Engineer: The target is a TfoX/Sxy family protein from a Candidatus Dojkabacteria bacterium: MAYNEDLVGRIRSVLSSRSGVEEKNLFGGLTFAINGNMCCSISDKTGLILRVGTEKYEEALAMPNMQPRMLGEKKMNGMVVAEPAAYASDEDLAKIVNMAADVAAALPPKEKK

The starting binder is an antibody Fv: VH: QVQLQESGPGLVAPSQSLSITCTVSGFSLTSSILNWVRQPPGKGLEWLGMILPSGIASYNSALKSRLSISKDNSKSQVFLKMNSLHTDDTARYYCARRLDFSLDYWGQGTTLTVSS VL: DIVLTQSPASLSASVGETVTITCRASGNASLRLAWYQQKQGKSPQLLVYYISALEDGVPSRFSGSGSGTQYSLKINSLQPDDFGSYYCQHSYGRALTFGGGTKLEIK

In silico complex, binder last:
């Protein structure tokens, strides 16, 4: 698989109580969206990408094993990448995924079409 | 226009407590992490602790039992308290803003002398 | 829990020389390695972040490099204003750790 299926199952479990969750295969990765807004993405090239927004960005980046999301040399605003150690436990994964899900859920809904 | 300024008592007796205030401007404590760093005379830099936007603080493990960091977002102030002072706590004390993994803005520091 | 071992502890050099200061980390520092300059009587100032990115206003004769556990700050063509102390710094989660410092003195 191009991405970790075990991790996908764990993220589904964290998000199982939320409404409006969609999964999309985009550009070699799997994206979880809430009401059409990107929440987190998984790929074998970048790992676990989380949309934490600008308000929580510095607090999120100060968690263990977090990195800025880089596209080339350019930092992506409000985005972090979690290294595998950052979500080794289900508790740690739930914390970071719910942080991103709260951000996505607070945004105006988008429609896929 | 980012500014940080420390203010403290200057001279304190051993076994007493220290309280230093960092007043900030040009950014919000509701989205920024503030750190405390000290430097004894002629020596290197020692990280003391920090406070998250949420108000949760973390400390240098060697000093944790004596340190307390808190803030007042509405006054743009961060507070460092240290108990049971020793002469070895004589140092210049800095507050600094964290950006990503580093400290991009520092105050001028305030000197604490612990002496009888 | 990363310890930074900085060397040399002091260094004498002449204007125009090139110097290199090293910082060895007890574990992989990743992007979390920064360098600071502290001139006599002043606060530290950020020079380099993300291992090799220069802070705004820092002259290009400064360069950071390294990976894994080995990191360096190189200063080409030393100027009088470059003398002072230099510190590497790592962050792990919420905690920061500084190297012991390198005092760069005019010969």
């Amino acid at each position: 698989m191009a991405y970790n299926e075990d991790l996908v199952g764990r993220i589904r479990s964290v998000l199982s109580s939320r409404s409006g969750v969609e999964e999309k295969n985009l550009f070699g990765g799997l994206t979880f969206a809430i009401n059409g807004n990107m929440c987190c993405s998984i790929s074998d090239k970048t790992g676990l990408i989380l949309r934490v927004g600008t308000e929580k960005y510095e607090e999120a980046l100060a968690m263990p094993n977090m990195q800025p999301r880089m596209l080339g040399e350019k930092k992506m605003n409000g985005m972090v990448v979690a290294e595998p150690a950052a979500y080794a436990s289900d508790e740690d994964l739930a914390k970071i995924v719910n942080m991103a899900a709260d951000v996505a859920a607070a945004l105006p809904p988008k429609e896929k079409k | 226009q980012v500014q940080l300024q420390e203010s403290g008592p200057g001279l304190v007796a051993p076994s007493q407590s220290l309280s230093i205030t960092c007043t900030v401007s040009g950014f919000s404590l509701t989205s920024s992490i503030l750190n405390w760093v000290r430097q004894p005379p002629g020596k290197g830099l020692e990280w003391l602790g920090m406070i998250l936007p949420s108000g949760i603080a973390s400390y240098n493990s060697a000093l944790k039992s004596r340190l307390s960091i808190s803030k007042d977002n509405s006054k743009s102030q961060v507070f460092l308290k240290m108990n049971s002072l020793h002469t070895d706590d004589t140092a210049r004390y800095y507050c600094a803003r964290r950006l990503d993994f580093s400290l991009d803005y520092w105050g001028q520091g305030t000197t604490l002398t612990v002496s009888s | 829990d990363i310890v930074l071992t900085q060397s040399p502890a002091s260094l004498s050099a002449s204007v125009g020389e090139t110097v290199t200061i090293t910082c060895r980390a007890s574990g992989n520092a990743s992007l979390r390695l920064a360098w600071y300059q502290q001139k006599q009587g002043k606060s530290p100032q950020l020079l380099v972040y993300y291992i090799s990115a220069l802070e705004d206003g820092v002259p290009s004769r400064f360069s950071g490099s390294g990976s894994g556990t080995q990191y360096s700050l190189k200063i080409n063509s030393l100027q009088p204003d470059d003398f002072g102390s230099y510190y590497c710094q790592h962050s792990y989660g919420r905690a920061l750790t500084f190297g012991g410092g390198t005092k760069l003195e005019i010969k």

Where do they meet?

Analyst: Mainly along the target's Tyr57 to Pro68, where a helix carrying acidic Glu58 and Glu59 leads through a loop into a strand, with Lys75 and Glu83 nearby. The heavy chain mostly covers the helix, and the light chain the loop and strand. Binder residues carry H: or L: and are numbered sequentially along each chain, while target residues have no prefix. All structures and binding effects here are computed, not measured.

Engineer: What does asparagine in place of L:Tyr92 do?

Analyst: Predicted affinity decreases sharply. This CDR-L3 tyrosine only grazes Pro64 and Asn65, and the asparagine design cannot be placed reliably on the target. Such light contacts do not explain so large a loss.

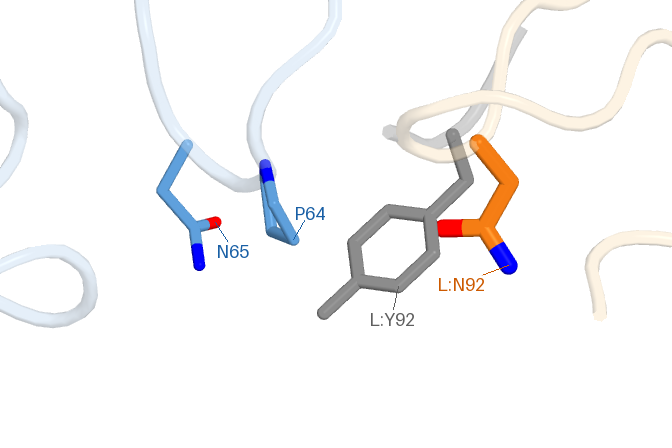
Asparagine in place of L:Tyr92 beside Pro64 and Asn65, with the old side chain gray, the new one orange and target residues blue. Each close-up shows one of several predicted models, with close polar atoms joined by dashes; a bond that most other predictions lack is treated as absent in the text.

Engineer: And that same asparagine with methionine in place of L:Arg94?

Analyst: The pair is computed to be unfavorable. L:Met94 keeps the backbone hydrogen bond to Ala62 and rests against it, but L:Asn92 finds no lasting partner. Elsewhere, H:Asp100 loses its hydrogen bond to Tyr57 and L:Arg32 its salt bridge to Glu83, suggesting a disturbance beyond CDR-L3.

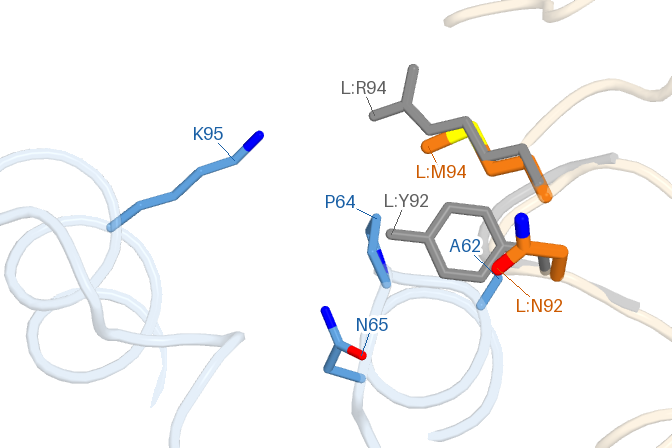
Methionine in place of L:Arg94 and asparagine in place of L:Tyr92, near Ala62, Pro64 and Asn65.

Engineer: What about isoleucine in place of L:Leu31 and lysine in place of L:Ser52?

Analyst: Predicted binding is improved, and this design becomes the parent. In CDR-L1, the leucine brushes Gln67 and Pro68, the isoleucine only Pro68. Neither serine nor lysine in CDR-L2 holds a target contact. L:Tyr92 now settles against Pro64, so the benefit may be indirect, and neither replacement can be credited alone.

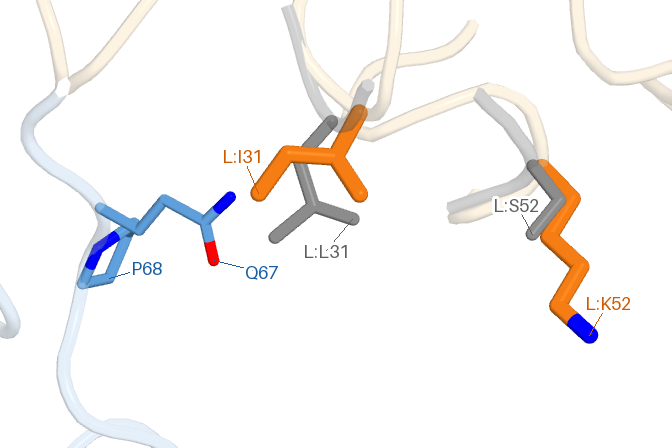
Isoleucine in place of L:Leu31 and lysine in place of L:Ser52, with Gln67 and Pro68.

Engineer: How does arginine in place of H:Thr30 fare?

Analyst: Predicted affinity decreases. The CDR-H1 threonine lies just within reach of Glu55, but arginine forms no stable contact despite its complementary charge. H:Ser31 comes off Glu55, and the hydrogen bonds from the H:Ser54 backbone to Glu59 and from H:Asp100 to Tyr57 disappear. The longer side chain may unsettle the heavy chain's fit.

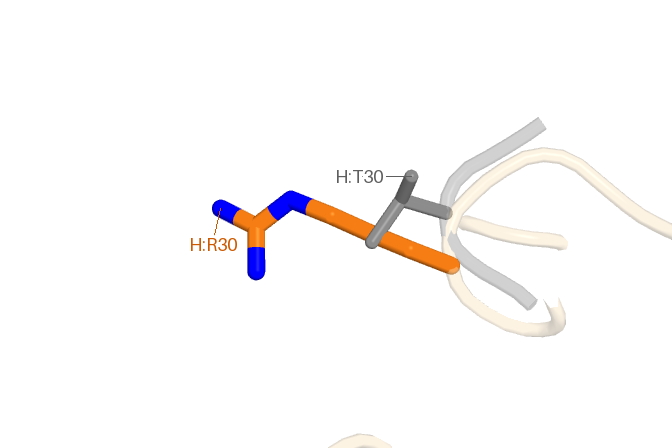
Arginine in place of H:Thr30, with no target residue close enough to draw.

Engineer: Suppose we put isoleucine in place of H:Ser54 and glutamate in place of L:Arg32?

Analyst: Predicted binding is greatly reduced. In the parent, H:Ser54 in CDR-H2 hydrogen-bonds to Glu59, while L:Arg32 in CDR-L1 bonds to the Met66 backbone and pairs with Glu83. No dependable binding arrangement emerges for this design. Isoleucine lacks the hydroxyl, and glutamate would face a like charge, so either could contribute.

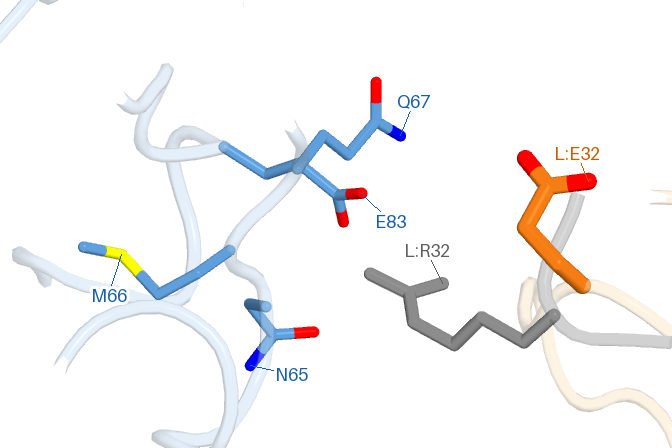
Glutamate in place of L:Arg32, overlaid on the parent's pose near Met66, Gln67 and Glu83.

Engineer: What about isoleucine in place of H:Ser31, methionine in place of H:Leu99 and glycine in place of H:Asp100?

Analyst: Predicted binding is essentially unchanged. In CDR-H3, glycine keeps the backbone hydrogen bond to Glu58 but gives up aspartate's bond to Tyr57, packing against Leu61 and salt bridge to Lys75. H:Ile31 meets Glu55 more loosely than serine does, and H:Met99, like leucine, only skims Glu58. Removing a negative charge beside Glu58, plus new packing of H:Arg98 against Ala62, may offset the losses. The parent stays.

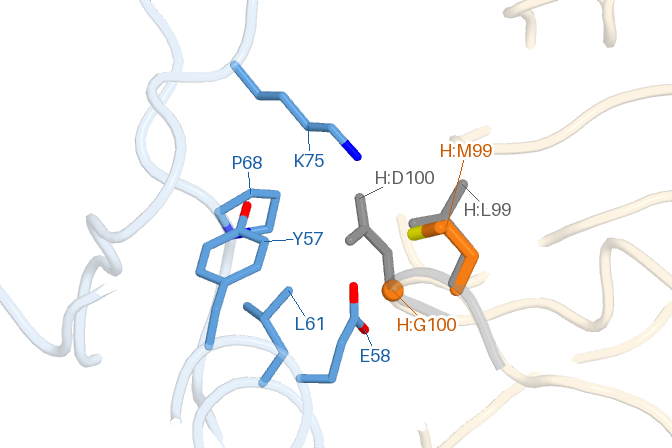
Glycine in place of H:Asp100 and methionine in place of H:Leu99, near Tyr57, Glu58, Leu61 and Lys75.

Engineer: And histidine in place of L:Arg32?

Analyst: That is computed to be strongly unfavorable. Histidine hydrogen-bonds to Gln67 instead of holding the Met66 backbone and Glu83, probably because it is shorter and mostly uncharged. L:Arg94 gains packing against Ala62, but H:Ser54 loses its bonding to Glu59 and H:Asp100 its bond to Tyr57.

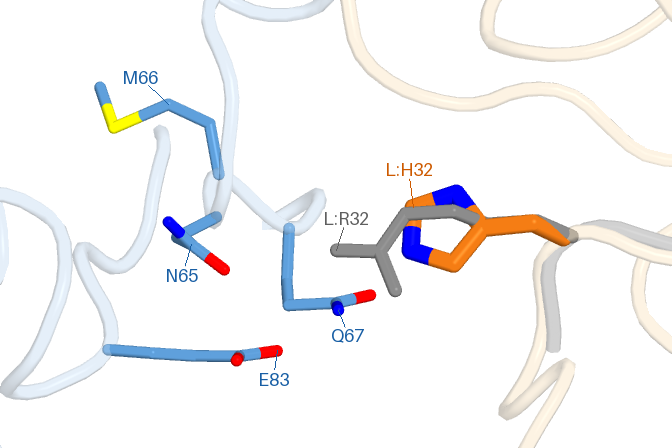
Histidine in place of L:Arg32, near Met66, Gln67 and Glu83.

Engineer: What happens with tyrosine in place of H:Asp100, methionine in place of L:Gly93 and isoleucine in place of L:Arg94?

Analyst: Predicted affinity decreases steeply, and the model gives no trustworthy placement. Tyrosine cannot keep aspartate's salt bridge to Lys75. Methionine adds bulk where glycine skirts Ala62, Met63 and Pro64, and isoleucine branches beside the backbone that bonds to Ala62. Crowding is plausible, but the effects cannot be separated.

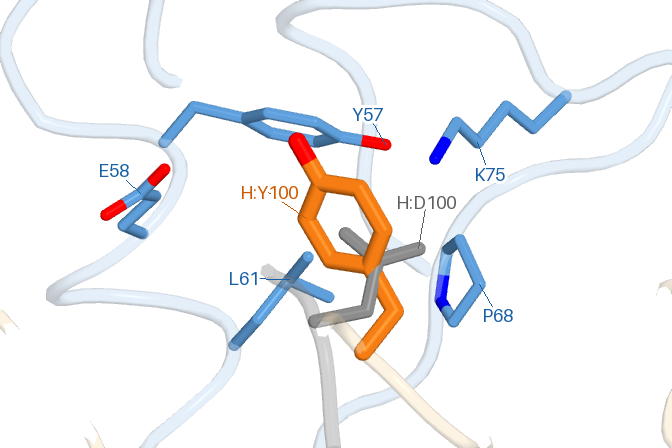
Tyrosine in place of H:Asp100, near Tyr57, Glu58, Leu61 and Lys75.

Engineer: And glutamate in place of H:Asp100?

Analyst: Predicted affinity increases, making this the parent. Glutamate retains the hydrogen bonds to Tyr57 and Glu58, the Leu61 contact and the Lys75 salt bridge, and now also lies against Tyr57 and Lys75. Its extra methylene seems to improve the fit and, in this design, ease repulsion from Glu58, although H:Phe101 loses its packing against Leu61.

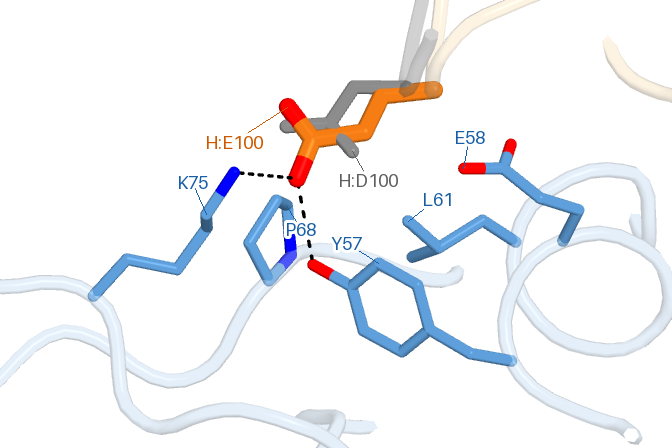
Glutamate in place of H:Asp100, near Tyr57, Glu58, Leu61 and Lys75.

Engineer: How about aspartate in place of H:Ser31 with leucine in place of L:Gly93?

Analyst: Predicted binding is reduced by a wide margin, and the bound geometry is uncertain. Aspartate would put a negative charge where serine rests against Glu55, and leucine may crowd the stretch from Ala62 to Pro64 that glycine lightly touches. Either could be responsible.

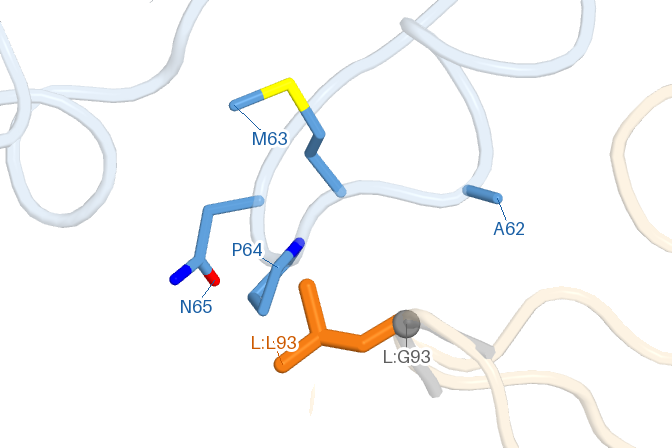
Leucine in place of L:Gly93, overlaid on the parent's pose near Ala62, Met63 and Pro64.

Engineer: What of aspartate in place of H:Glu100, asparagine in place of L:Tyr92 and methionine in place of L:Arg94?

Analyst: The combination is computed to be highly unfavorable. Aspartate keeps the Lys75 salt bridge but loses Tyr57 and sits near the like charge of Glu58. L:Asn92 trades packing against Pro64 for a hydrogen bond to the Asn65 backbone, while L:Met94 preserves the backbone bond to Ala62. The result fits undoing a favorable replacement while adding a previously unfavorable pair.

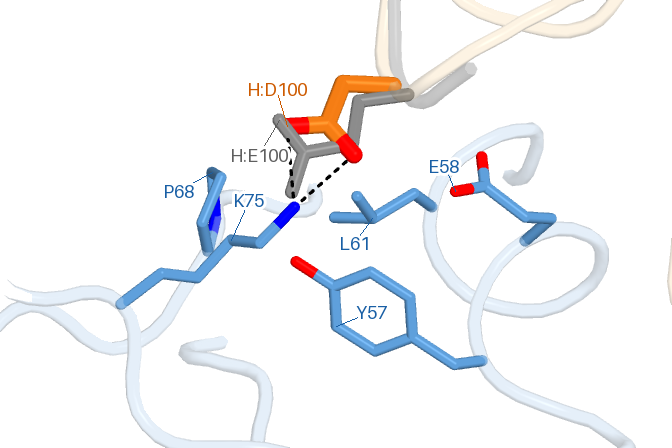
Aspartate in place of H:Glu100, near Tyr57, Glu58, Leu61 and Lys75.

Engineer: What about serine in place of H:Ile56, and glutamine in place of both H:Leu99 and H:Phe101?

Analyst: Together they are computed to be favorable, and this becomes the parent. Where phenylalanine leans on Pro68, H:Gln101 nestles against Leu61 and hydrogen-bonds to the Leu61 and Met66 backbones, suggesting that an amide suits this exposed main chain. H:Gln99 sits more firmly against Glu58 than leucine does, while position H:56 has no steady contact either way.

Elsewhere, L:Ser30 bonds to Glu83 and L:Lys52 forms a salt bridge with Glu73. Against that, H:Glu100 nears the charge of Glu58, H:Ser31 comes off Glu55, and Glu59 loses its H:Pro53 packing and H:Ser54 backbone bond. No single replacement can claim the net gain.

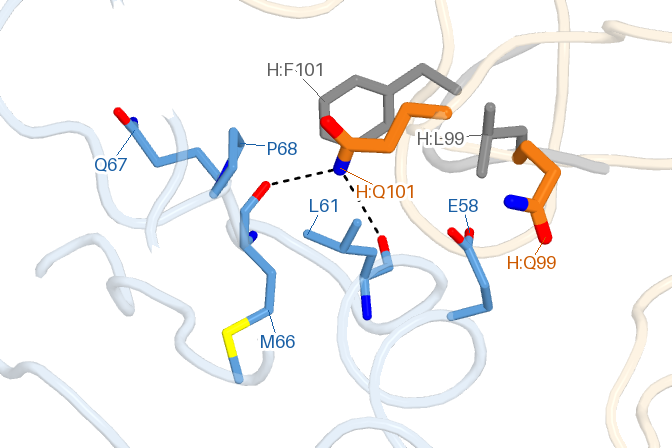
Glutamine in place of both H:Phe101 and H:Leu99, near Glu58, Leu61, Met66 and Pro68.

Engineer: And asparagine in place of both H:Asp104 and L:Tyr92, with methionine in place of L:Arg94?

Analyst: Predicted binding is about the same, so the parent stands. Tyrosine here packs against Pro64 and Asn65 and hydrogen-bonds to the latter, whereas L:Asn92 bonds to Asn65 backbone to backbone. L:Met94 exchanges the Ala62 bond for packing against Pro64, and position H:104 stays out of contact. L:Ser30 loses Glu83, but new packing of H:Met50 against Ala62 and L:Arg32 against Gln67 may compensate.

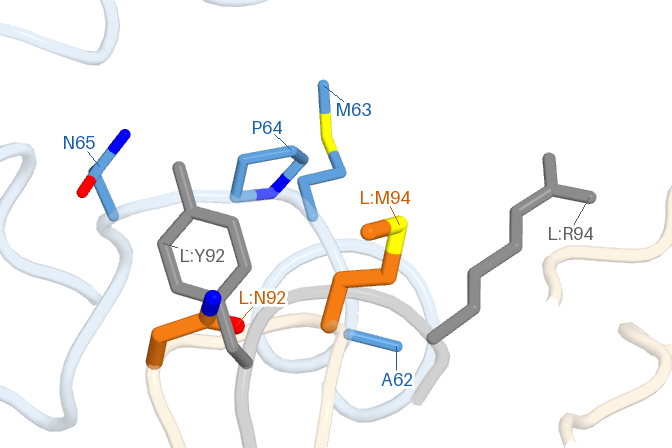
Asparagine in place of L:Tyr92 and methionine in place of L:Arg94, near Ala62, Pro64 and Asn65.

Engineer: What does valine in place of L:Arg32 do?

Analyst: It brings a large decrease in predicted affinity. The Met66 hydrogen bond and Glu83 salt bridge vanish, and the short, nonpolar valine makes no lasting contact. As with histidine, the likely deficit is arginine's reach and positive charge.

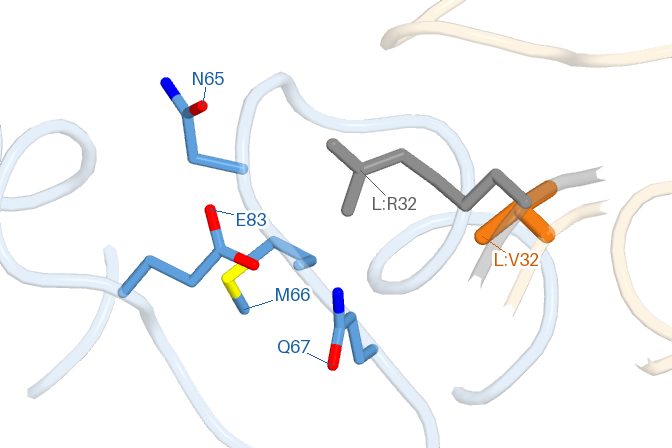
Valine in place of L:Arg32, near Met66, Gln67 and Glu83.

Engineer: How about lysine in place of H:Gln99 and histidine in place of L:Glu55?

Analyst: Predicted affinity hardly moves, and neither is kept. Lysine only grazes Glu58, where glutamine packs, and forms no salt bridge despite the opposite charge. Position L:55 in CDR-L2 does not engage the target with either residue.

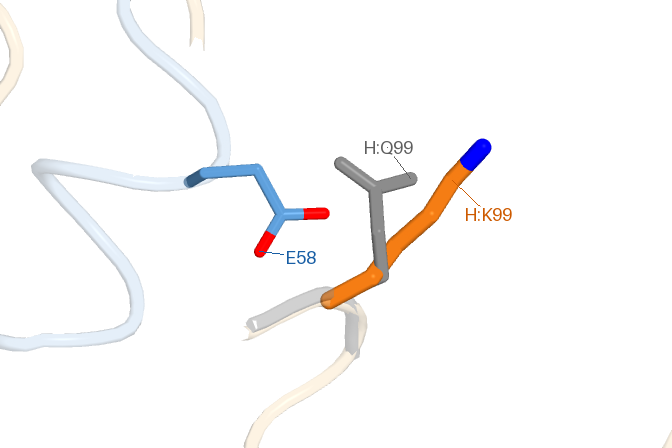
Lysine in place of H:Gln99, beside Glu58.

Engineer: And leucine in place of L:Ala53 with asparagine in place of L:Tyr92?

Analyst: This is computed to be roughly neutral, leaving the parent as it is. Leucine just reaches Met70 and Glu73, which alanine does not, and L:Asn92 again swaps tyrosine's contacts for a backbone bond to Asn65. New packing of H:Met50 against Ala62 and L:Ile31 against Met70 may balance the lost bonds from L:Ser30 to Glu83 and L:Arg94 to Ala62.

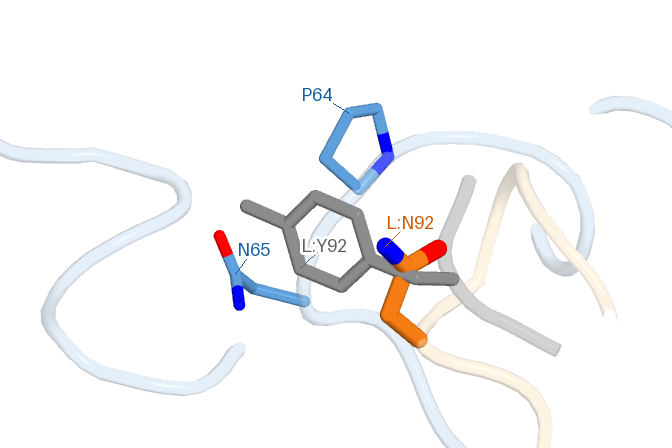
Asparagine in place of L:Tyr92, beside Pro64 and Asn65.

Engineer: Which design is best overall?

Analyst: The one carrying L:Ile31, L:Lys52, H:Ser56, H:Gln99, H:Glu100 and H:Gln101. Its predicted binding is greatly improved over the start, and its interface is modelled with confidence: VH: QVQLQESGPGLVAPSQSLSITCTVSGFSLTSSILNWVRQPPGKGLEWLGMILPSGSASYNSALKSRLSISKDNSKSQVFLKMNSLHTDDTARYYCARRQEQSLDYWGQGTTLTVSS VL: DIVLTQSPASLSASVGETVTITCRASGNASIRLAWYQQKQGKSPQLLVYYIKALEDGVPSRFSGSGSGTQYSLKINSLQPDDFGSYYCQHSYGRALTFGGGTKLEIK

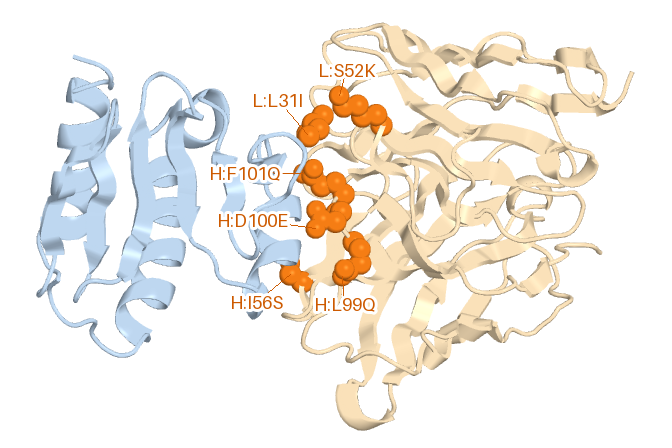
The whole final complex, with the target pale blue, the binder pale orange and side chains that differ from the start as orange spheres.

Engineer: So what does this target want from a binder?

Analyst: The predictions most clearly favor arginine at L:32, reaching the Met66 backbone and Glu83, and glutamate over aspartate at H:100, against Tyr57 and Lys75. As part of grouped replacements, they also favor glutamines at H:99 and H:101, meeting Glu58 and the Leu61 and Met66 backbones, and isoleucine at L:31 with lysine at L:52, near Pro68 and Glu73. H:Ile33, H:Leu52 and L:Tyr50 supply packing against Glu58, Glu59 and Pro68, though no design tests them.

Tyrosine is the safer choice at L:92, since asparagine is tolerated only in the later parent and alongside other replacements. The predictions argue against shortening or neutralizing L:Arg32, against arginine at H:30 and, less certainly, against bulk at L:Gly93. They also caution that a positive charge placed near one of this target's glutamates need not form a salt bridge.